Fitting a minibinder to a basic, aromatic protein surface

How do you grip a surface made largely of lysine, arginine and tyrosine? The charged side chains are flexible and comfortable in water, the rings need something to lie against, and any polar group we bury needs a new partner. That is the problem posed by this site on the ribonuclease P protein component from Helicobacter.

Here is the target: MDMLKTKAEFDFIYKKGFYRHSKEFVLYVYRDKILDSTSKLGLKLGLSVSKKVGNAVKRNLIKRRIKALFQEFEKTLSLIGCRIVFVAKEGVYLLSFQDLRKNILDCLSFVLHKLGGQKI

And here is our starting minibinder, 79 residues long: PPELTGEEEAILAVVRNPELRHYAERYFEALQAGASEGELAQILAEPFDSKFGDLLMSAVRLYRDGRPDEAKELFRKNQ

Co-folded model of the target and the binder:
């Protein structure tokens, strides 16, 4: 799993990605076309956690939890060629790790279904 | 505040829910002020009622794609 780094990478996904709004975050998903056997490596993940979400300790904790969850999802789901942006909302740090996992999986299921009927 | 386009004002005019109209207006004001995509995405992430978040995101995409009548119809059908 690689991380998105540049403004241009985030901006493309904000404009072109499929999306799902939840109470605690917004999830954007863009899937690249895989045209041959030289397919892209695994998932690319971008995190948008503004200062209004919490102090630096809380923001770093949320970033760590989301990275860990998507590392797990890359192993258990078909996310090859996906570029994902996670936009945190206020209150996201109040979720338990298990509730955060469940809510992200629900959003992924919704977006992946819109992309091509994939079920999780 | 930046002046909204006539199409943006027409879209706002069909939005009955006051909270949804507030976020749509903030989005259009930020768009006209030259806000970055990241700043626009933060506005779209603020709606406290998550059922309106996807509606707002879908409508503003239609508008920016040059489809303002479809954006208005989306609001009419789903609010």
């Amino acid at each position: 799993m690689d991380m998105l780094k540049t403004k241009a990478e985030f901006d493309f996904i904000y404009k072109k990605g499929f999306y799902r709004h939840s109470k605690e975050f917004v999830l954007y998903v863009y899937r690249d076309k895989i045209l041959d056997s030289t397919s892209k490596l695994g998932l690319k993940l971008g995190l948008s956690v503004s200062k209004k979400v919490g102090n630096a300790v809380k923001r770093n904790l949320i970033k760590r939890r989301i990275k860990a969850l998507f590392q797990e999802f890359e192993k258990t789901l078909s996310l090859i060629g996906c570029r994902i942006v996670f936009v945190a909302k206020e209150g996201v740090y109040l979720l338990s790790f298990q509730d955060l996992r469940k809510n992200i999986l629900d959003c992924l299921s919704f977006v992946l279904h819109k992309l091509g009927g994939q079920k999780i | 505040p930046p002046e909204l386009t006539g199409e943006e004002e027409a879209i706002l005019a069909v939005v009955r829910n006051p909270e949804l109209r507030h976020y749509a207006e903030r989005y259009f004001e930020a768009l006209q002020a030259g806000a970055s995509e990241g700043e626009l995405a933060q506005i779209l992430a603020e709606p406290f009622d998550s059922k309106f978040g996807d509606l707002l995101m879908s409508a503003v995409r239609l508008y920016r794609d040059g489809r303002p009548d479809e954006a208005k119809e989306l609001f009419r059908k789903n609010q």

Every structure and binding outcome you will see comes from computation, and none from measurement.

In the starting model, the binder's third helix meets the target's helical residues D11, Y14, K15 and K52, and also reaches its strand residues H21 and S48. The fourth helix lies along the target strand carrying Y19, R20 and H21. Mutations are always in the binder, and each mutant is built from and compared with the baseline, meaning the best design so far.

1. We begin with E37D, and the predicted affinity is compromised. In the binder's third helix, E37 rests against the target's D11, Y14 and K15. Aspartate keeps those neighbors, but it is one methylene shorter, and its carboxylate now sits close to that of D11. Repulsion between the two acids is a likely cost.

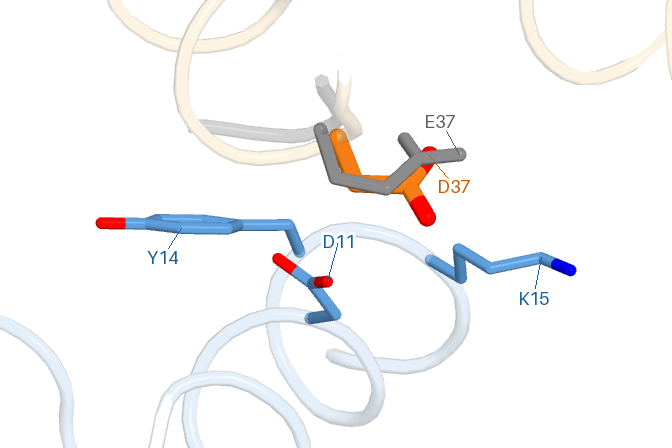
Binder mutation E37D beside target D11, Y14 and K15, with the old side chain in gray, the new one in orange and target residues in blue. Throughout, dashed lines are the polar contacts of just the one model drawn; a bond that most other predictions lack is treated as absent in the text.

2. The S58Y mutant is predicted to bind much worse, so we drop it. S58, in the fourth helix, hydrogen bonds to target Y19 through both backbone and side chain. Tyrosine still bonds to Y19, leans against it and reaches target K114, while binder M57 gains a backbone hydrogen bond to Y19. These added contacts do not explain the loss; perhaps the large ring is awkward to accommodate.

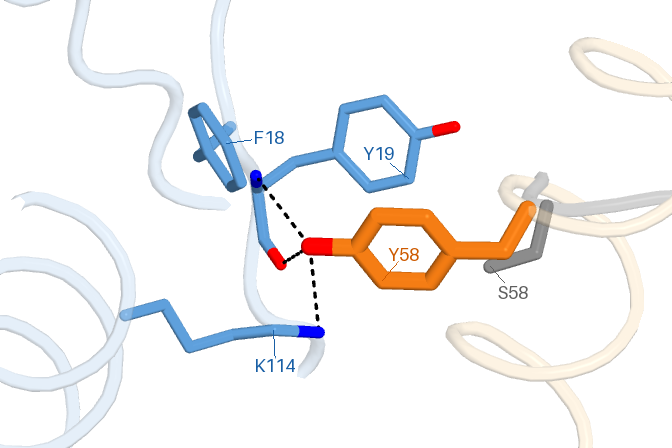
Binder mutation S58Y with target F18, Y19 and K114.

3. For D54G/S58F, the computed outcome against the baseline is a large loss. D54, in the fourth helix, lies along target Y19, R20 and H21, forming a salt bridge with R20 and a hydrogen bond to the H21 backbone. Glycine offers no side chain for this work, and phenylalanine lacks the hydroxyl that S58 presents to Y19. The mutant cannot be placed reliably on the target, so we cannot read its contacts or divide the blame.

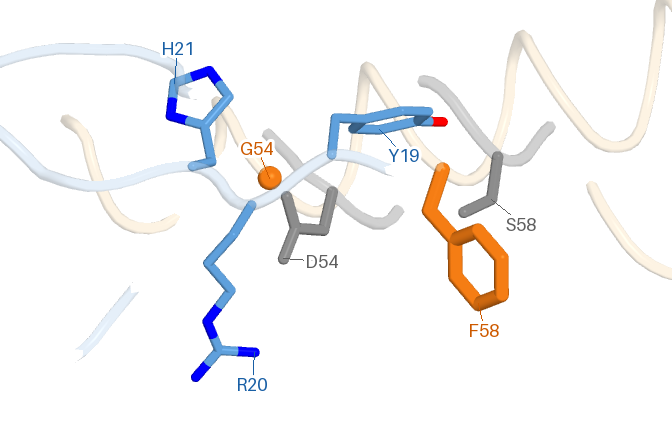
Binder mutations D54G/S58F with target Y19, R20 and H21.

4. With L44I/E46L, predicted affinity is badly compromised. Both positions are in the third helix. Isoleucine keeps the backbone hydrogen bond from position 44 to target H21, but leucine gives up the salt bridge from E46 to target K52 and finds no lasting partner. Binder R61 also loses its bond to the backbone of target K15. The missing charge pair is a plausible cause, though neither mutation is tested alone.

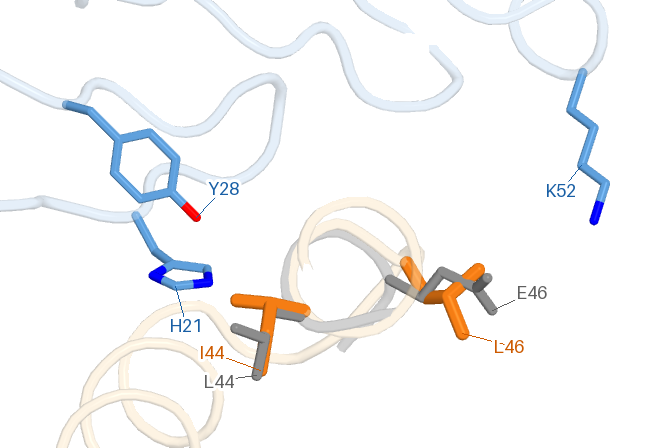
Binder mutations L44I/E46L with target H21, Y28 and K52.

5. E37S is another mutant to drop, with far weaker predicted binding. Serine still touches target D11, but no longer reaches Y14 or K15. Removing the acid is evidently no remedy here. Together with E37D, this suggests that glutamate's length matters, letting it lie against the ring and the lysine while holding its charge clear of D11.

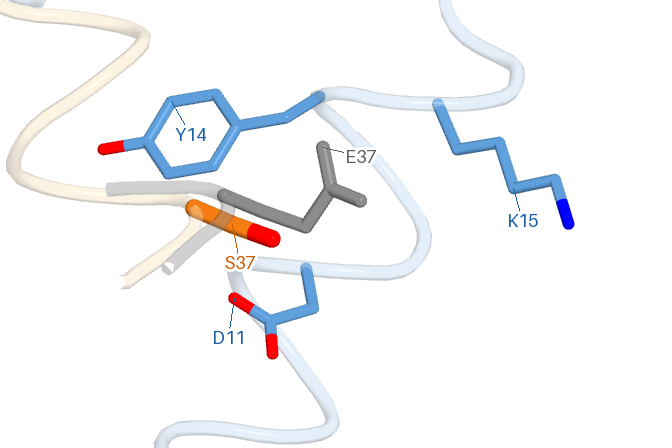
Binder mutation E37S with target D11, Y14 and K15.

6. The modelled result for E37D/A41M is a heavy loss. In the baseline, A41 sits one helical turn beyond E37, and both touch target Y14. The mutant has no trustworthy bound arrangement to inspect. Since E37D alone costs less, methionine seems to add to the damage, perhaps by crowding a space that suits a methyl group.

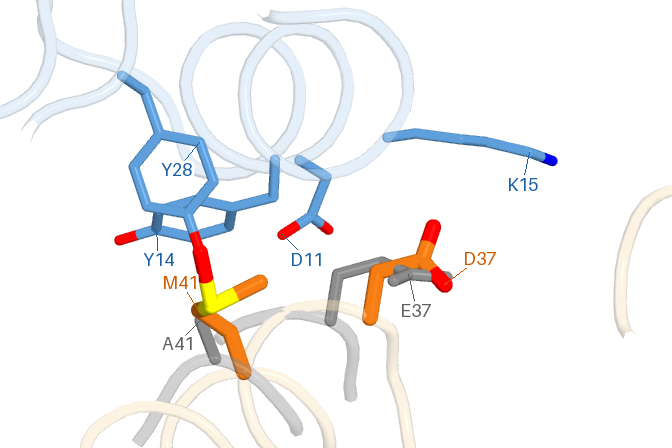
Binder mutations E37D/A41M with target D11, Y14, K15 and Y28.

7. For A41G/E46Y, predicted affinity falls sharply. Glycine removes the methyl group that meets target Y14 and tends to loosen a helix, while tyrosine removes the charge that pairs with target K52. Either could be responsible, and the modelled complex is too uncertain to tell us more.

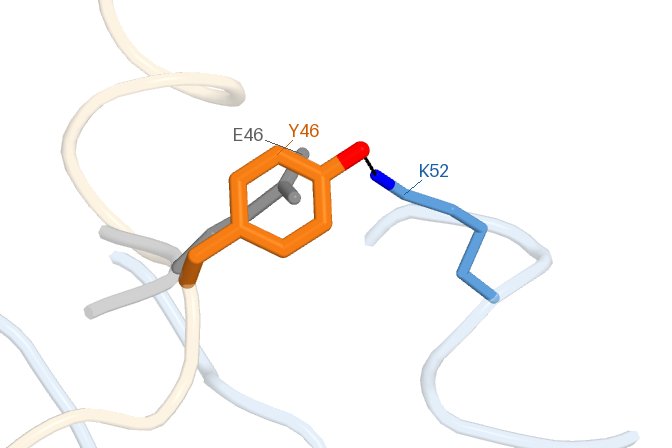
Binder mutation E46Y with target K52.

8. The S50P mutant is a keeper, predicted to bind better. Near the start of the fourth helix, the binder's serine touches only target S22, whereas the proline ring nestles against H21, S22 and K23. Proline is often comfortable in a helix's first turn, so it may steady the backbone as well as broaden the contact. S50P enters the baseline.

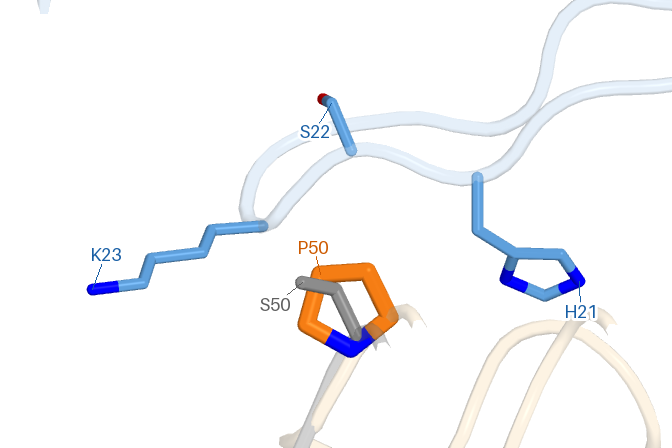
Binder mutation S50P with target H21, S22 and K23.

9. Against this new baseline, D54H/R61V is computed to be a large loss. Histidine lacks the negative charge that D54 offers target R20. Further along the fourth helix, R61 lies against target Y19 and hydrogen bonds to the backbone of Y14 and G17, which a valine side chain cannot do. No dependable binding geometry emerges, and the two effects cannot be separated.

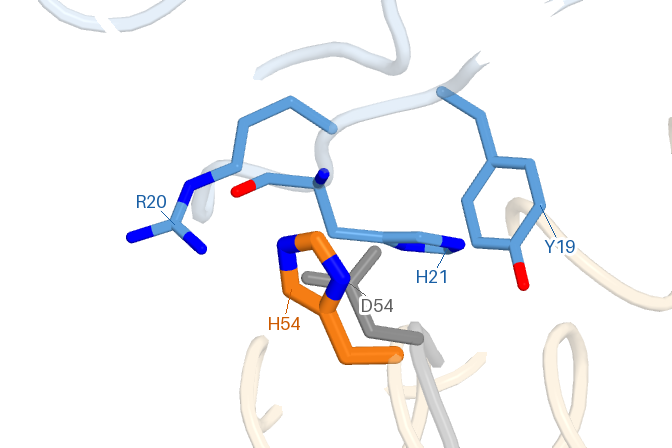
Binder mutation D54H with target Y19, R20 and H21.

10. P50D lowers the predicted affinity. Aspartate stays against target S22 and K23 but lets go of H21. Nearby, binder P47 trades its backbone hydrogen bond to target K89 for a contact with target E90. Even with lysines close by, the position appears to prefer proline's shape to a negative charge, so P50 stays.

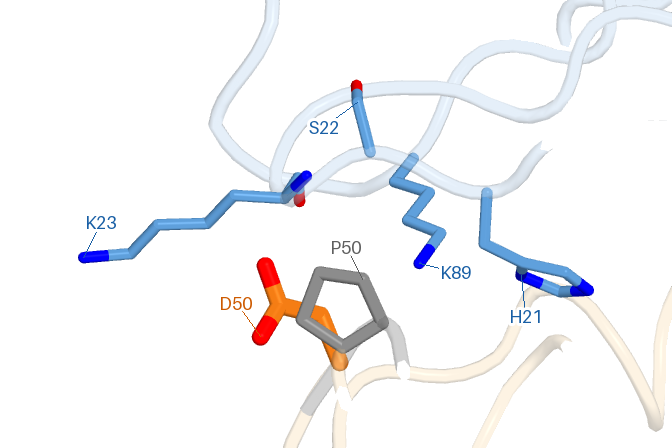
Binder mutation P50D with target H21, S22, K23 and K89.

11. We drop D54N/R61K, which is expected to bind worse. Asparagine keeps the hydrogen bond to the target's H21 backbone, but loses the R20 salt bridge and the Y19 contact. Lysine only grazes target K15 and Y19, without arginine's bonds to the backbone. Elsewhere, binder G38 gains a backbone hydrogen bond to target D11 and binder M57 meets target V26, but binder P50 slips off H21 and binder R64 approaches the like charge of K15. These conservative swaps give up specific polar contacts, and either may account for the loss.

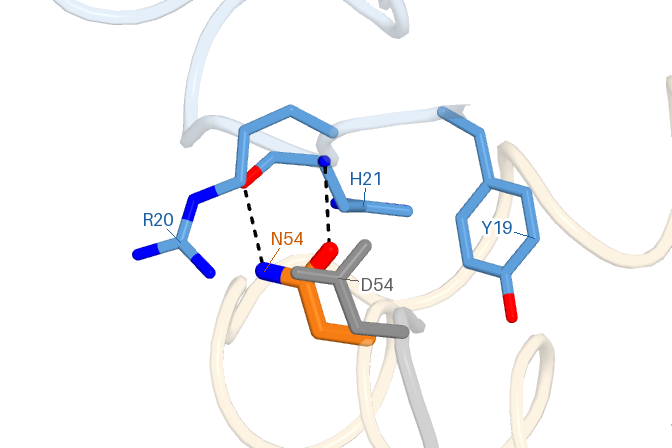
Binder mutation D54N with target Y19, R20 and H21.

12. For S58D, the predicted outcome is a gain. Aspartate preserves both the backbone and side-chain hydrogen bonds to target Y19, and also rests against that residue. Tyrosine touched Y19 too and fared badly, so extra contact alone is an unlikely explanation. A compact carboxylate is a good hydrogen-bond acceptor, and its charge may suit the basic surroundings. We carry S58D forward alongside S50P.

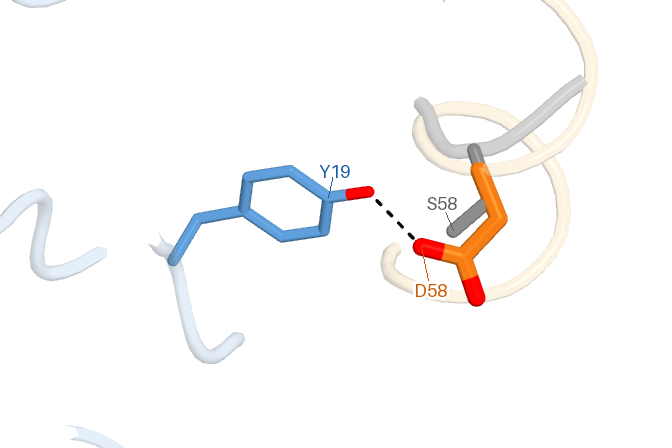
Binder mutation S58D with target Y19.

13. With D54A, modelled affinity is compromised. Alanine merely brushes target H21, giving up the R20 salt bridge and the hydrogen bond to the H21 backbone. This mutation comes alone, so we can now say that D54 itself contributes. Alanine is a good helix former, which points to the lost contacts as the cause.

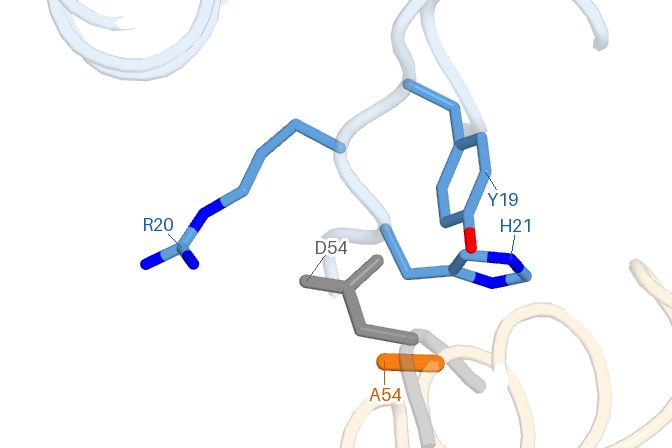
Binder mutation D54A with target Y19, R20 and H21.

14. The F48S/K72R mutant brings no real gain or loss in predicted binding. Binder position 48, in the loop before the fourth helix, only skims target K23, whether it is phenylalanine or serine. Position 72, in the fifth helix, has no persistent contact with the target before or after. The baseline stands.

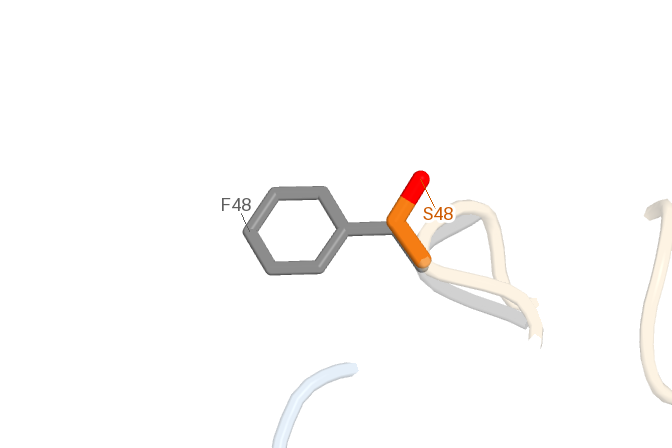
Binder mutation F48S, with no target residue near enough to draw.

15. For K72R alone, the computed outcome is a wash. One positive side chain replaces another, and neither engages the target. This also suggests that F48S is roughly neutral in the previous mutant, with no opposing effects cancelling out. We keep K72.

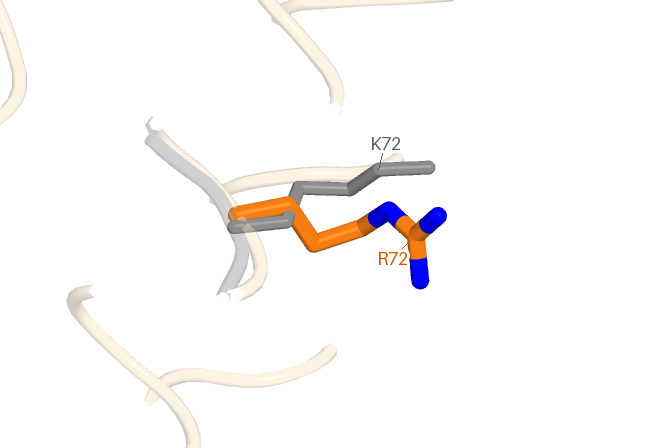
Binder mutation K72R, with no target residue near enough to draw.

16. With F48S/F52M, predicted affinity is improved. The binder's new S48 makes only glancing contact with target K23 and K89, and its position 52, in the fourth helix, stays off the target as either phenylalanine or methionine. The contacts do not explain the gain. The earlier results for F48S point toward F52M or the combination, perhaps through the binder's own packing, but F52M is never tested alone. We keep both.

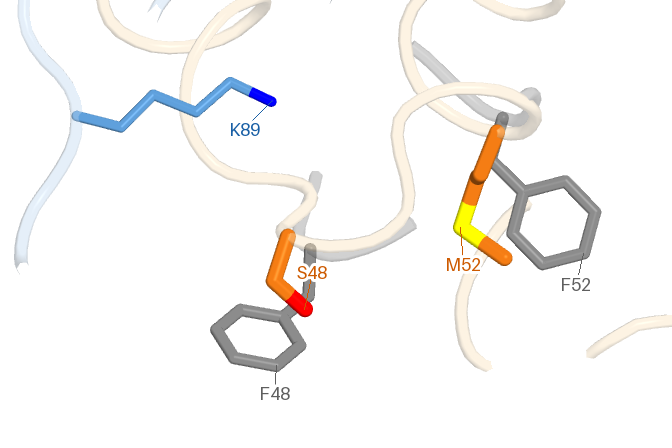
Binder mutations F48S/F52M with target K89.

The best design overall is therefore F48S/S50P/F52M/S58D. It is predicted to bind far better than the starting design, and its interface is modelled with confidence.

Here is its sequence: PPELTGEEEAILAVVRNPELRHYAERYFEALQAGASEGELAQILAEPSDPKMGDLLMDAVRLYRDGRPDEAKELFRKNQ

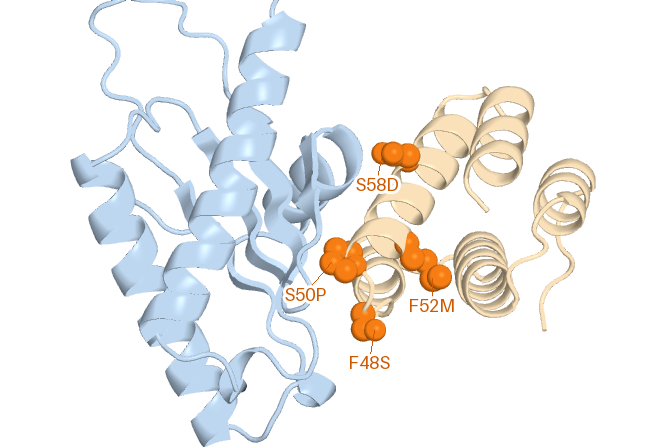
The whole final complex, with the target in pale blue, the binder in pale orange and side chains that differ from the start as orange spheres.

So what does this target want? On the binder's fourth helix, the predictions favor proline at 50 against target H21, S22 and K23, aspartate at 54 for target R20 and the H21 backbone, and aspartate at 58 for target Y19. They also support keeping R61, which bonds to the target backbone at Y14, K15 and G17, although it is only ever changed together with D54.

On the third helix, they favor a full-length glutamate at 37 across target Y14 and K15. Paired mutations suggest keeping a small alanine at 41 against Y14 and a glutamate at 46 for target K52. Binder Q42 bonds to target S48 and binder M57 lies against target Y19 and Y28, but neither is varied. The binder backbone adds hydrogen bonds from L44 and G53 to target H21, and from P47 to target K89. At the margin, serine at 48 and methionine at 52 are favored as a pair.

The predictions argue against shortening E37, putting an aromatic ring at 58, and removing the acids that face target R20 and K52. Nor do they reward negative charge everywhere, as P50D shows. On this basic surface, they favor acids with the right reach to meet a specific partner.